The target was corrinoid adenosyltransferase from Gordonibacter.

Target sequence: MAKVYTRTGDQGETSLYSGERVSKCCSRIDAYGTVDELQASLGLARALVSHDSVGEVLYELQRSLVHSMAEMATLGGEARIRAEDVEGLEQTIDKYSSLIPSGFSFQVPGESAGSAALHVARTVARRCERVILACDDEGLATPAALAFFNRISDLCYVLARYEDEAKEEEQ

Starting binder sequence: QSEELREAREVYELLERTFRRLQRELEEFRRNGGGEDAPEVDAEYRAEIARFGRALRFAREEYLELAQ

This is the structural model for those sequences.
């Protein structure tokens, strides 16, 4: 087993198998894995939501996660998640928050398949943010990237409420 | 050409390079007996290749859609 261990990290490009990469890769591999899990969770929610507009929002979010993966794969590379992406999420959150009637009661997750899946995605997004923060020593956790994942959790929450609590004006 | 199209192209090209690099690393690892000696590392390579393969498919679709 020792012969499969190398010190390629000393020469700039780190292979997945290097001992130094494996130690930091437990954190970075976890980050990749949680982003992939969030991608799958959003995909499940998109397949189950009843509103086409919500499905379109989720698809665009899945596109943004691809750009996040590209950013995370780049050692010392250009940031791909920017303040404008966070602002876009905030605008979407505000839009759907305004469409939820005031005075509605809190409900246990599971009122619909779509809202249940969105609540799963919400919790995955929260864990994804924490895992990415733990990898901060490699530059994965820019302020914009951290805000981006934080806002995904908020967006999933608002969309889950919209799925269950919005009037059916889009039918 | 919009800035959005340029960004989509850059993301697609970066993910393609990463995907191809991981494939080459796995092939080299296996040629050196690593698949039999360290099957857990082989599994990690396969998982990462699959993750970046899915991301690459998304990126390709976005780029082609914008390039129309």
């Amino acid at each position: 087993m020792a012969k499969v261990y190398t010190r390629t990290g000393d020469q700039g490009e780190t292979s997945l198998y290097s001992g130094e990469r494996v130690s930091k890769c437990c954190s970075r591999i976890d980050a990749y894995g949680t982003v992939d899990e969030l991608q799958a969770s959003l995909g499940l929610a998109r397949a189950l939501v009843s509103h086409d507009s919500v499905g379109e929002v989720l698809y665009e979010l899945q596109r943004s996660l691809v750009h996040s993966m590209a950013e995370m794969a780049t050692l010392g590379g250009e940031a791909r998640i920017r303040a404008e992406d966070v602002e876009g999420l905030e605008q979407t959150i505000d839009k759907y928050s305004s469409l939820i009637p005031s005075g509605f009661s809190f409900q246990v997750p599971g009122e619909s398949a779509g809202s249940a899946a969105l609540h799963v995605a919400r919790t995955v997004a929260r864990r994804c943010e924490r895992v990415i923060l733990a990898c901060d020593d490699e530059g994965l956790a820019t302020p914009a990237a951290l805000a981006f994942f934080n806002r995904i959790s908020d967006l999933c929450y608002v969309l889950a409420r919209y799925e269950d609590e919005a009037k059916e004006e889009e039918q | 050409q919009s800035e959005e199209l340029r960004e989509a192209r850059e993301v697609y090209e970066l993910l393609e390079r990463t995907f191809r690099r991981l494939q080459r690393e796995l092939e080299e690892f296996r040629r050196n007996g690593g698949g039999e000696d360290a099957p857990e590392v082989d599994a990690e390579y396969r998982a990462e290749i699959a993750r970046f393969g899915r991301a690459l498919r998304f990126a390709r679709e976005e780029y082609l859609e914008l390039a129309q």

All structures and outcomes here were computed predictions, and none was confirmed by experiment.

## Variant 1: F52→W

The F52→W variant showed essentially unchanged predicted binding to the target. F52, in the binder's second helix, lay against target residues Y32, M69 and A73. Tryptophan kept those partners, and binder A55 also came into contact with target M69. The site apparently had room for a larger aromatic ring but gained little from it, so F52 stayed.

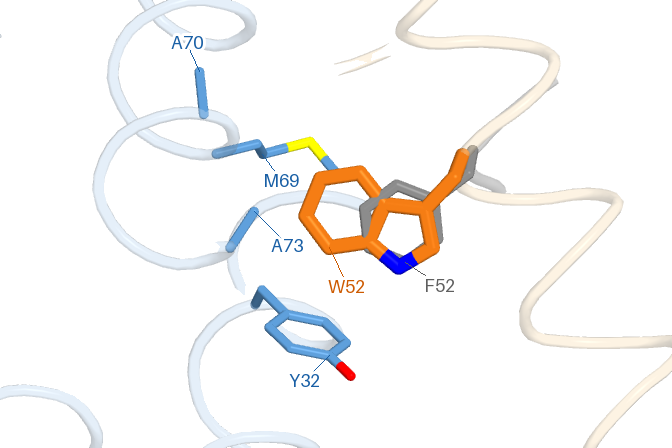
Binder edit F52→W, with the old side chain in gray, the new one in orange, and target residues Y32, M69, A70 and A73 in blue. Each close-up shows one of several predicted models, with close polar atoms joined by dashes; some don't hold up in repeat predictions, and the text doesn't count them.

## Variant 2: E48→Y

Compared with the parent sequence, E48→Y was predicted to bind far more weakly. E48, in the binder's second helix, only grazed target I29 and Y32. The variant could not be placed reliably on the target, leaving no new contacts to examine. A bulky ring may have crowded this edge of the interface, and the edit was dropped.

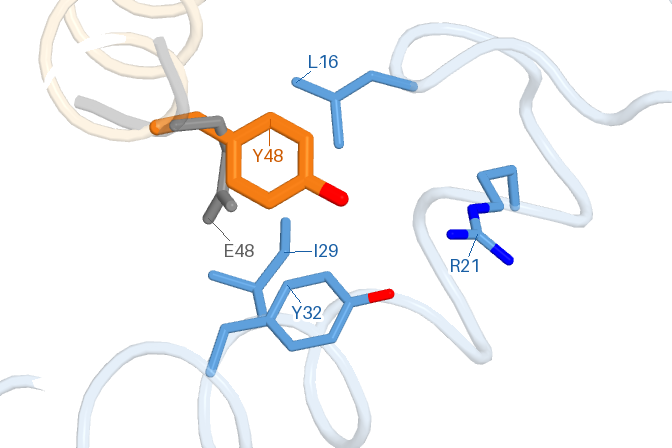
Binder edit E48→Y, laid onto the parent's pose, with target L16, R21, I29 and Y32.

## Variant 3: D37→E

With D37→E, the binder was expected to hold the target about as well as before. D37 sat in a binder loop and had no consistent partner. Glutamate, with the same charge and an extra methylene group, reached target V4. That added contact brought no evident benefit, and D37 was retained.

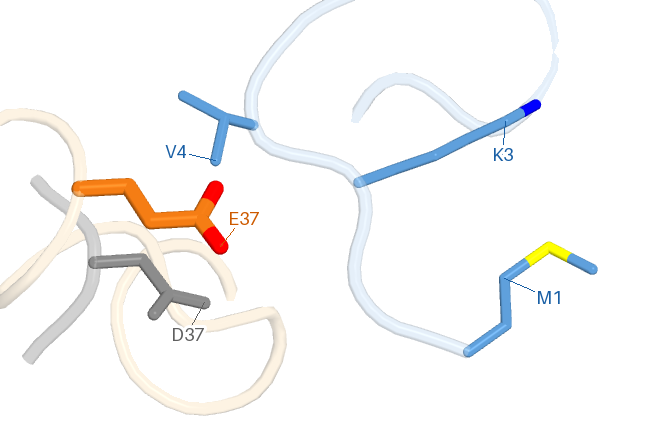
Binder edit D37→E, with target M1, K3 and V4.

## Variant 4: F52→Y

The F52→Y variant showed greatly reduced predicted binding. Tyrosine still met target Y32 and A73 but lost the contact with M69. Since the larger tryptophan had been tolerated, size alone was an unlikely cause. More plausibly, the hydroxyl at the ring's tip suited this largely nonpolar patch poorly, as burying a polar group without a partner is costly. The edit was rejected.

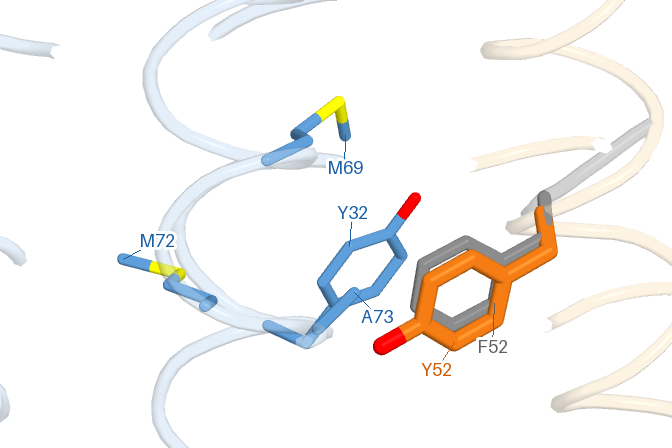
Binder edit F52→Y, with target Y32, M69, M72 and A73.

## Variant 5: T18→D

Against the parent sequence, modelled binding for T18→D was far weaker. T18, in the binder's first helix, lightly brushed target A73, and the aspartate variant had no dependable bound arrangement. A charge beside a nonpolar surface may have been unfavorable, and aspartate also tends to destabilize helices. Threonine stayed.

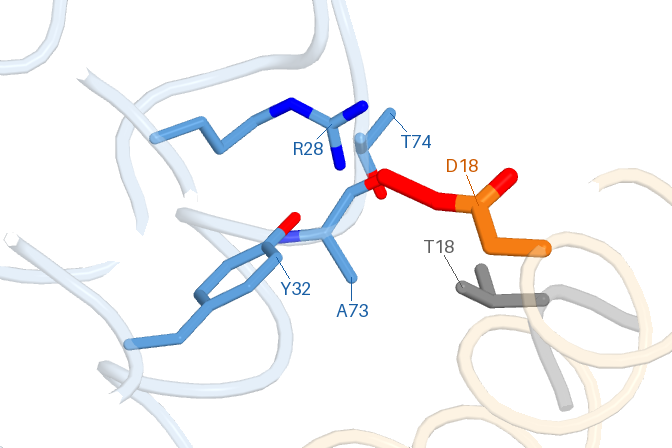
Binder edit T18→D, with target R28, Y32, A73 and T74.

## Variant 6: V41→T

For V41→T, the prediction was that the binder bound about the same. This edit in the second helix exchanged a methyl group for a hydroxyl while preserving the branched shape. Neither residue engaged the target consistently, which probably explained the indifference. The edit was not carried forward.

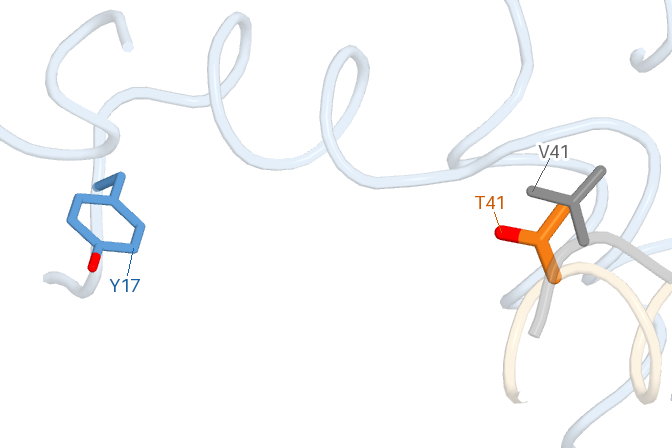
Binder edit V41→T, with target Y17.

## Variant 7: E7→M

The E7→M variant showed a large drop in predicted binding. E7, in the binder's first helix, formed salt bridges with R80 and R82 on a target loop. Methionine offered a flexible chain of similar size but no charge, and no trustworthy complex emerged. Loss of the pairing with these arginines was the likely cause, and E7 was kept.

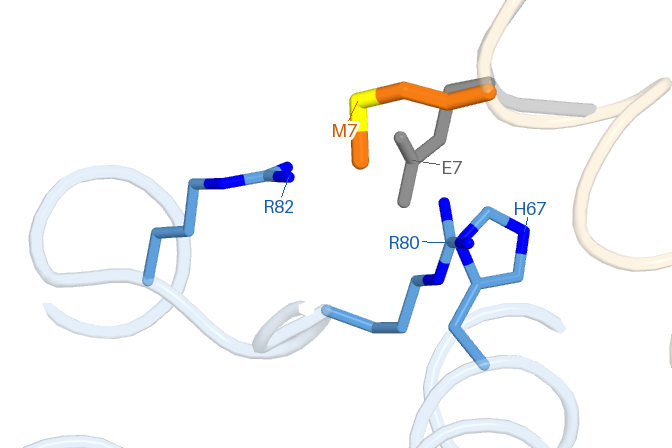
Binder edit E7→M, laid onto the parent's pose, with target H67, R80 and R82.

## Variant 8: R54→N

Relative to the parent sequence, R54→N gave far weaker computed binding. R54 reached from the binder's second helix to form a salt bridge with target D36, whereas the short, neutral asparagine found no lasting partner. Binder E7 picked up a contact with target H67, but this apparently could not replace the lost charge pair. The edit was discarded.

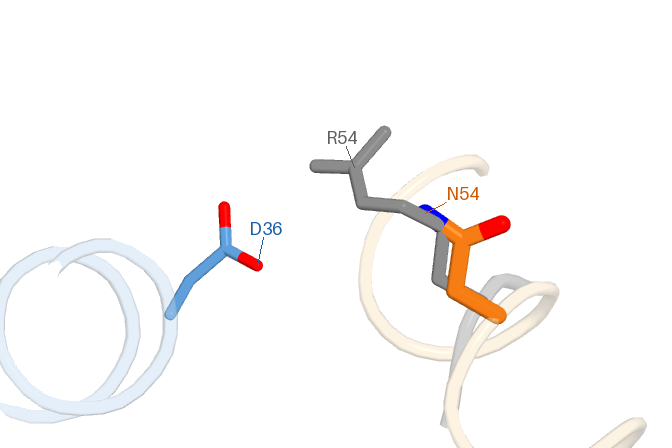
Binder edit R54→N, with target D36.

## Variant 9: E7→F

With E7→F, the binder was predicted to bind much worse. Phenylalanine could not reproduce the glutamate's salt bridges to target R80 and R82, and the binder's placement became uncertain. Aromatic rings can stack against arginine, but the similar results for a ring and for methionine suggested that this site depended on negative charge. E7 again stayed.

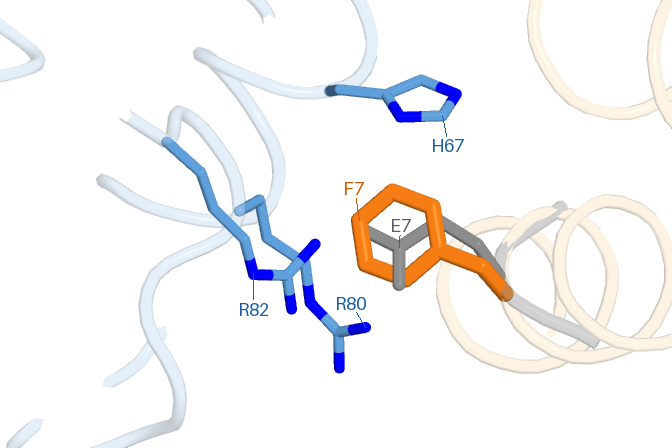
Binder edit E7→F, laid onto the parent's pose, with target H67, R80 and R82.

## Variant 10: E16→Q

The E16→Q variant showed little change in predicted binding. Neither side chain at this first-helix position made regular contact with the target, although binder E48 gained a contact with target L16. Unlike the charge on E7, this one had no partner across the interface and seemed dispensable. The parent sequence was retained.

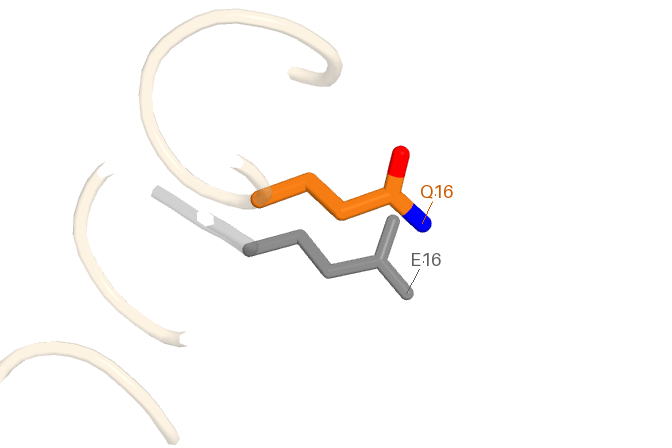
Binder edit E16→Q, with no target residue close enough to be drawn.

## Variant 11: R51→Y

Compared with the parent sequence, R51→Y was predicted to bind more strongly. R51, in the binder's second helix, rested against target Y32, G33 and D36 and formed a salt bridge with D36. Tyrosine gave up the salt bridge but covered the same residues. The binder also shifted on the target, and its A55 gained a contact with target M69.

Because glycine has no side chain, target G33 may have offered a shallow surface that suited a flat ring better than a flexible arginine. The contrast with R54→N suggested that salt bridges to the same target residue need not be equally valuable. R51→Y became part of the parent sequence.

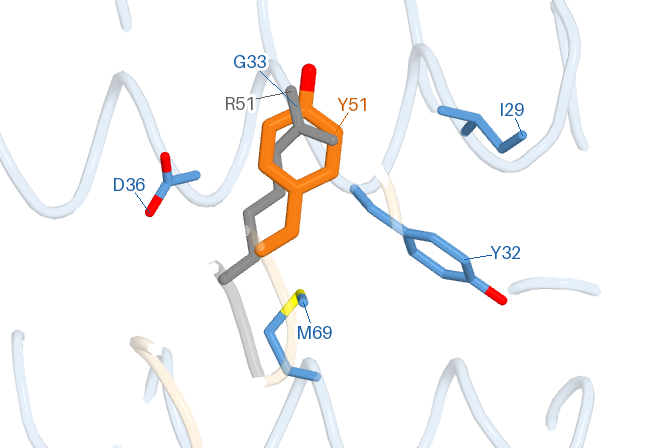
Binder edit R51→Y, with target I29, Y32, G33, D36 and M69.

## Variant 12: L14→I

Adding L14→I gave a binder that was expected to bind the target better. Both leucine and isoleucine at this first-helix position sat against target A70 and T74, so the contacts alone did not explain the gain. The binder's pose shifted, and branching closer to the backbone may have allowed a snugger fit against these small residues. The parent sequence now carried L14→I/R51→Y.

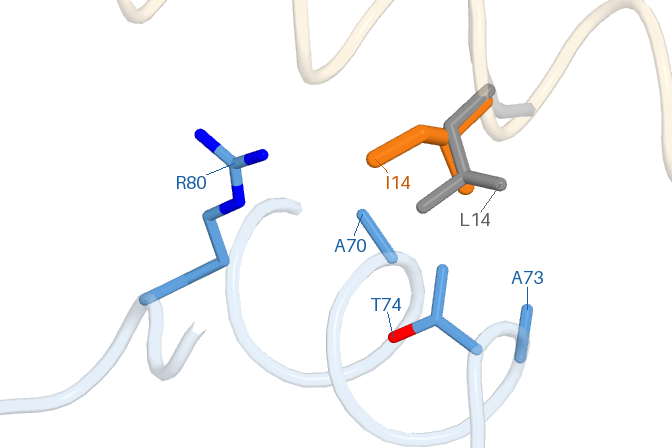
Binder edit L14→I, with the earlier binder laid onto the new pose beside target A70, A73, T74 and R80.

## Variant 13: F58→E

The F58→E variant showed sharply reduced predicted binding. F58, in the binder's second helix, nestled among target Y59, Q62, R63 and V66, while the glutamate variant yielded no reliable complex. Although target R63 might have looked like a partner for an acid, the site probably needed the ring's broad nonpolar surface. F58 was kept.

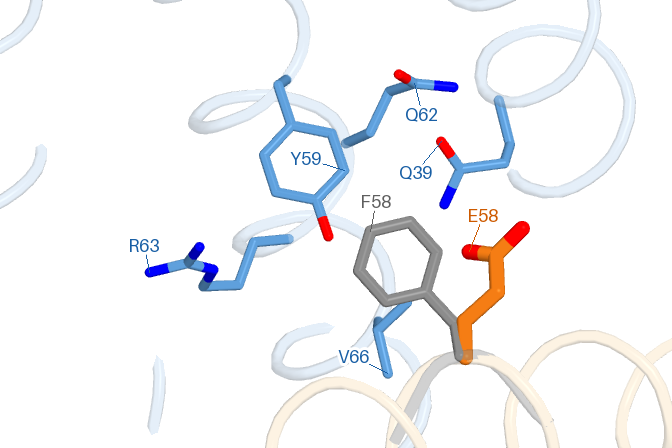
Binder edit F58→E, laid onto the parent's pose, with target Q39, Y59, Q62, R63 and V66.

## Variant 14: Q1→E

Q1→E and the parent sequence were roughly equivalent in modelled binding. The binder's first residue lay outside the helices and had no stable contact with the target in either form. The added charge presumably had nothing to act on, and it was not adopted.

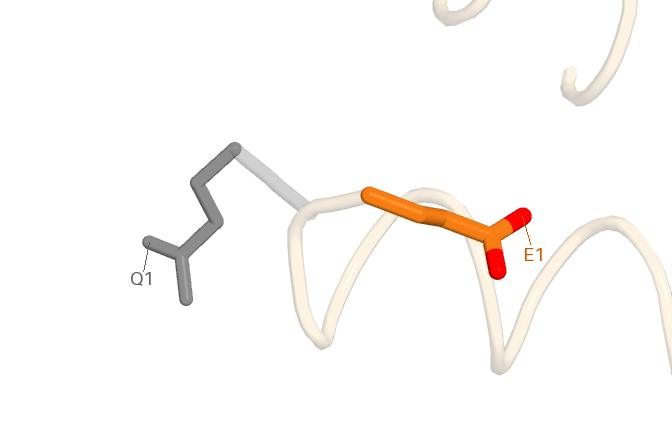
Binder edit Q1→E, with the earlier binder laid onto the new pose and no target residue near enough to be drawn.

## Variant 15: E61→A

For E61→A, predicted binding came out about the same. Neither glutamate nor alanine at this second-helix position engaged the target. Successive residues in a helix point in different directions, so a position can lie close to interface residues in sequence and still contribute little. E61 remained.

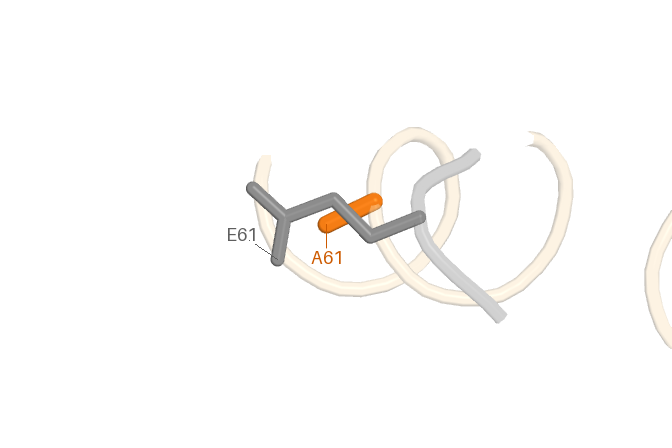
Binder edit E61→A, with no target residue close enough to be shown.

## Variant 16: V41→T on the updated parent

The V41→T variant, this time built on L14→I/R51→Y, again showed essentially unchanged predicted binding. Binder V41 now just skimmed target V22, and threonine did not maintain that touch. So marginal a contact appeared to matter little, and valine stayed.

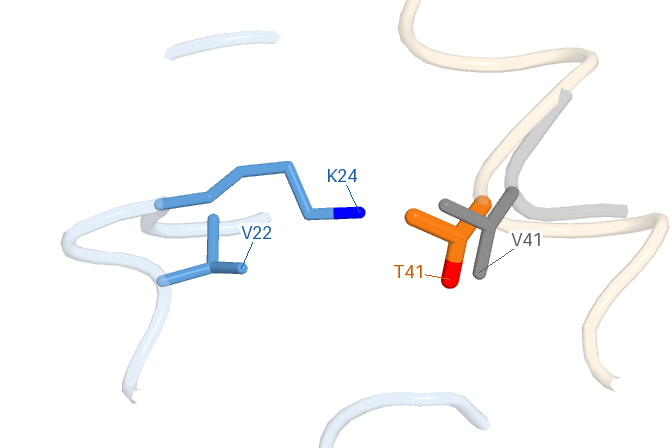
Binder edit V41→T, with target V22 and K24.

## Variant 17: E3→P

Set against the parent sequence, E3→P was about equivalent in computed binding. Neither residue had a regular target partner, although the binder's pose shifted. Proline usually disrupts helices, but this position lay at the start of the first helix, where it is more readily accommodated. The edit was not retained.

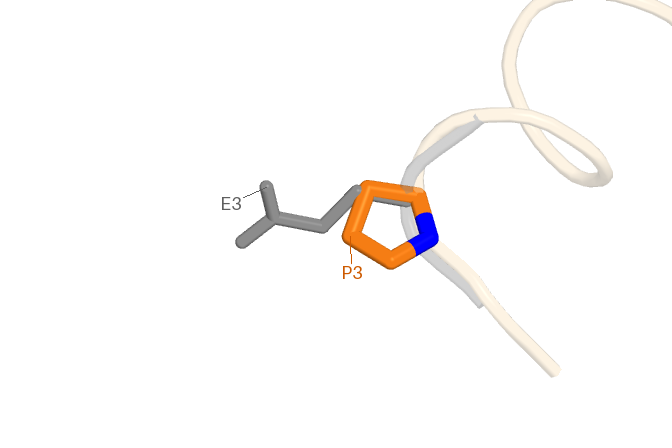
Binder edit E3→P, with no target residue near enough to be shown.

## Variant 18: F29→D

With F29→D, the binder was predicted to bind about as well as before. Neither residue at this first-helix position touched the target consistently, which probably explained why replacing a ring with an acid was tolerated here but not at binder F58. The result did not establish whether the binder's own stability was affected. F29 was kept.

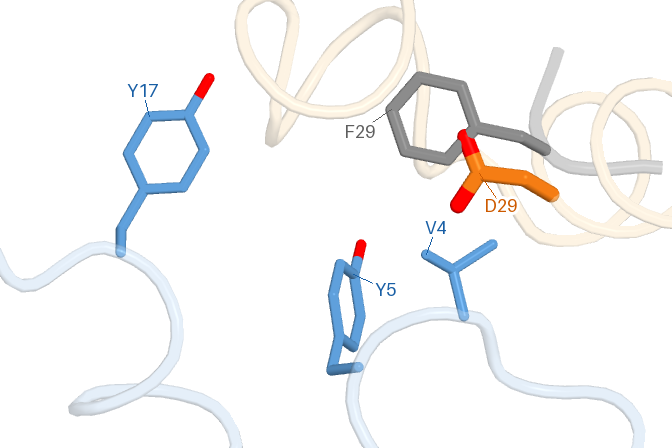
Binder edit F29→D, with target V4, Y5 and Y17.

## The resulting design

The best design carried L14→I/R51→Y. It was predicted to bind far better than the starting binder, and its interface was modelled with confidence.

Final binder sequence: QSEELREAREVYEILERTFRRLQRELEEFRRNGGGEDAPEVDAEYRAEIAYFGRALRFAREEYLELAQ

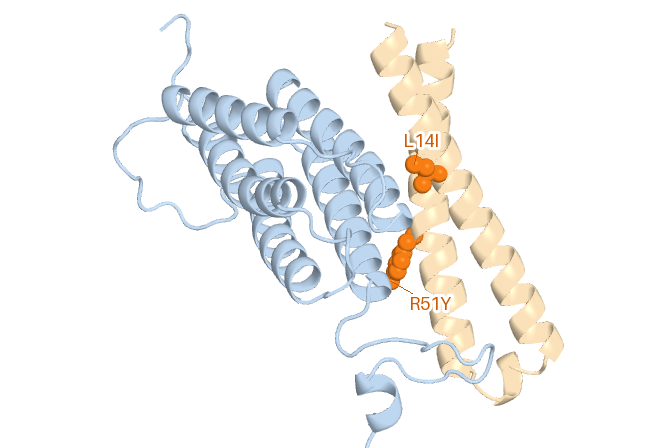
The whole final complex, with the target in pale blue, the binder in pale orange, and the side chains from L14→I/R51→Y as orange spheres.

## What the predictions favored

The predictions favored aromatic side chains along the binder's second helix, laid against the target's helices. Tyrosine was preferred to arginine at binder position 51, over target Y32, G33 and D36. Position 52 accepted phenylalanine or tryptophan against target Y32, M69 and A73, and position 58 favored phenylalanine among target Y59, Q62, R63 and V66.

On the binder's first helix, isoleucine was preferred to leucine at position 14, against target A70 and T74. Binder V11, L15 and T18, with A55 from the second helix, filled out the packing along target H67, M69, A70 and A73, although of these only T18 was edited.

Charge pairs complemented this packing. The predictions favored glutamate at binder position 7 for target R80 and R82, and arginine at position 54 for target D36. Binder E10 also paired with target R80, while binder E62 formed a salt bridge with target R63 and a hydrogen bond with H67, but neither binder position was varied.

The binder edits to avoid were those that removed the charge at 7 or 54, put an acid at 18 or 58, or placed tyrosine at 48 or 52. Edits at 1, 3, 16, 29, 37, 41 and 61, all with little or no target contact, made no clear difference. The predicted gains came from reshaping side chains that already lay against the target while keeping the salt bridges of binder E7 and R54.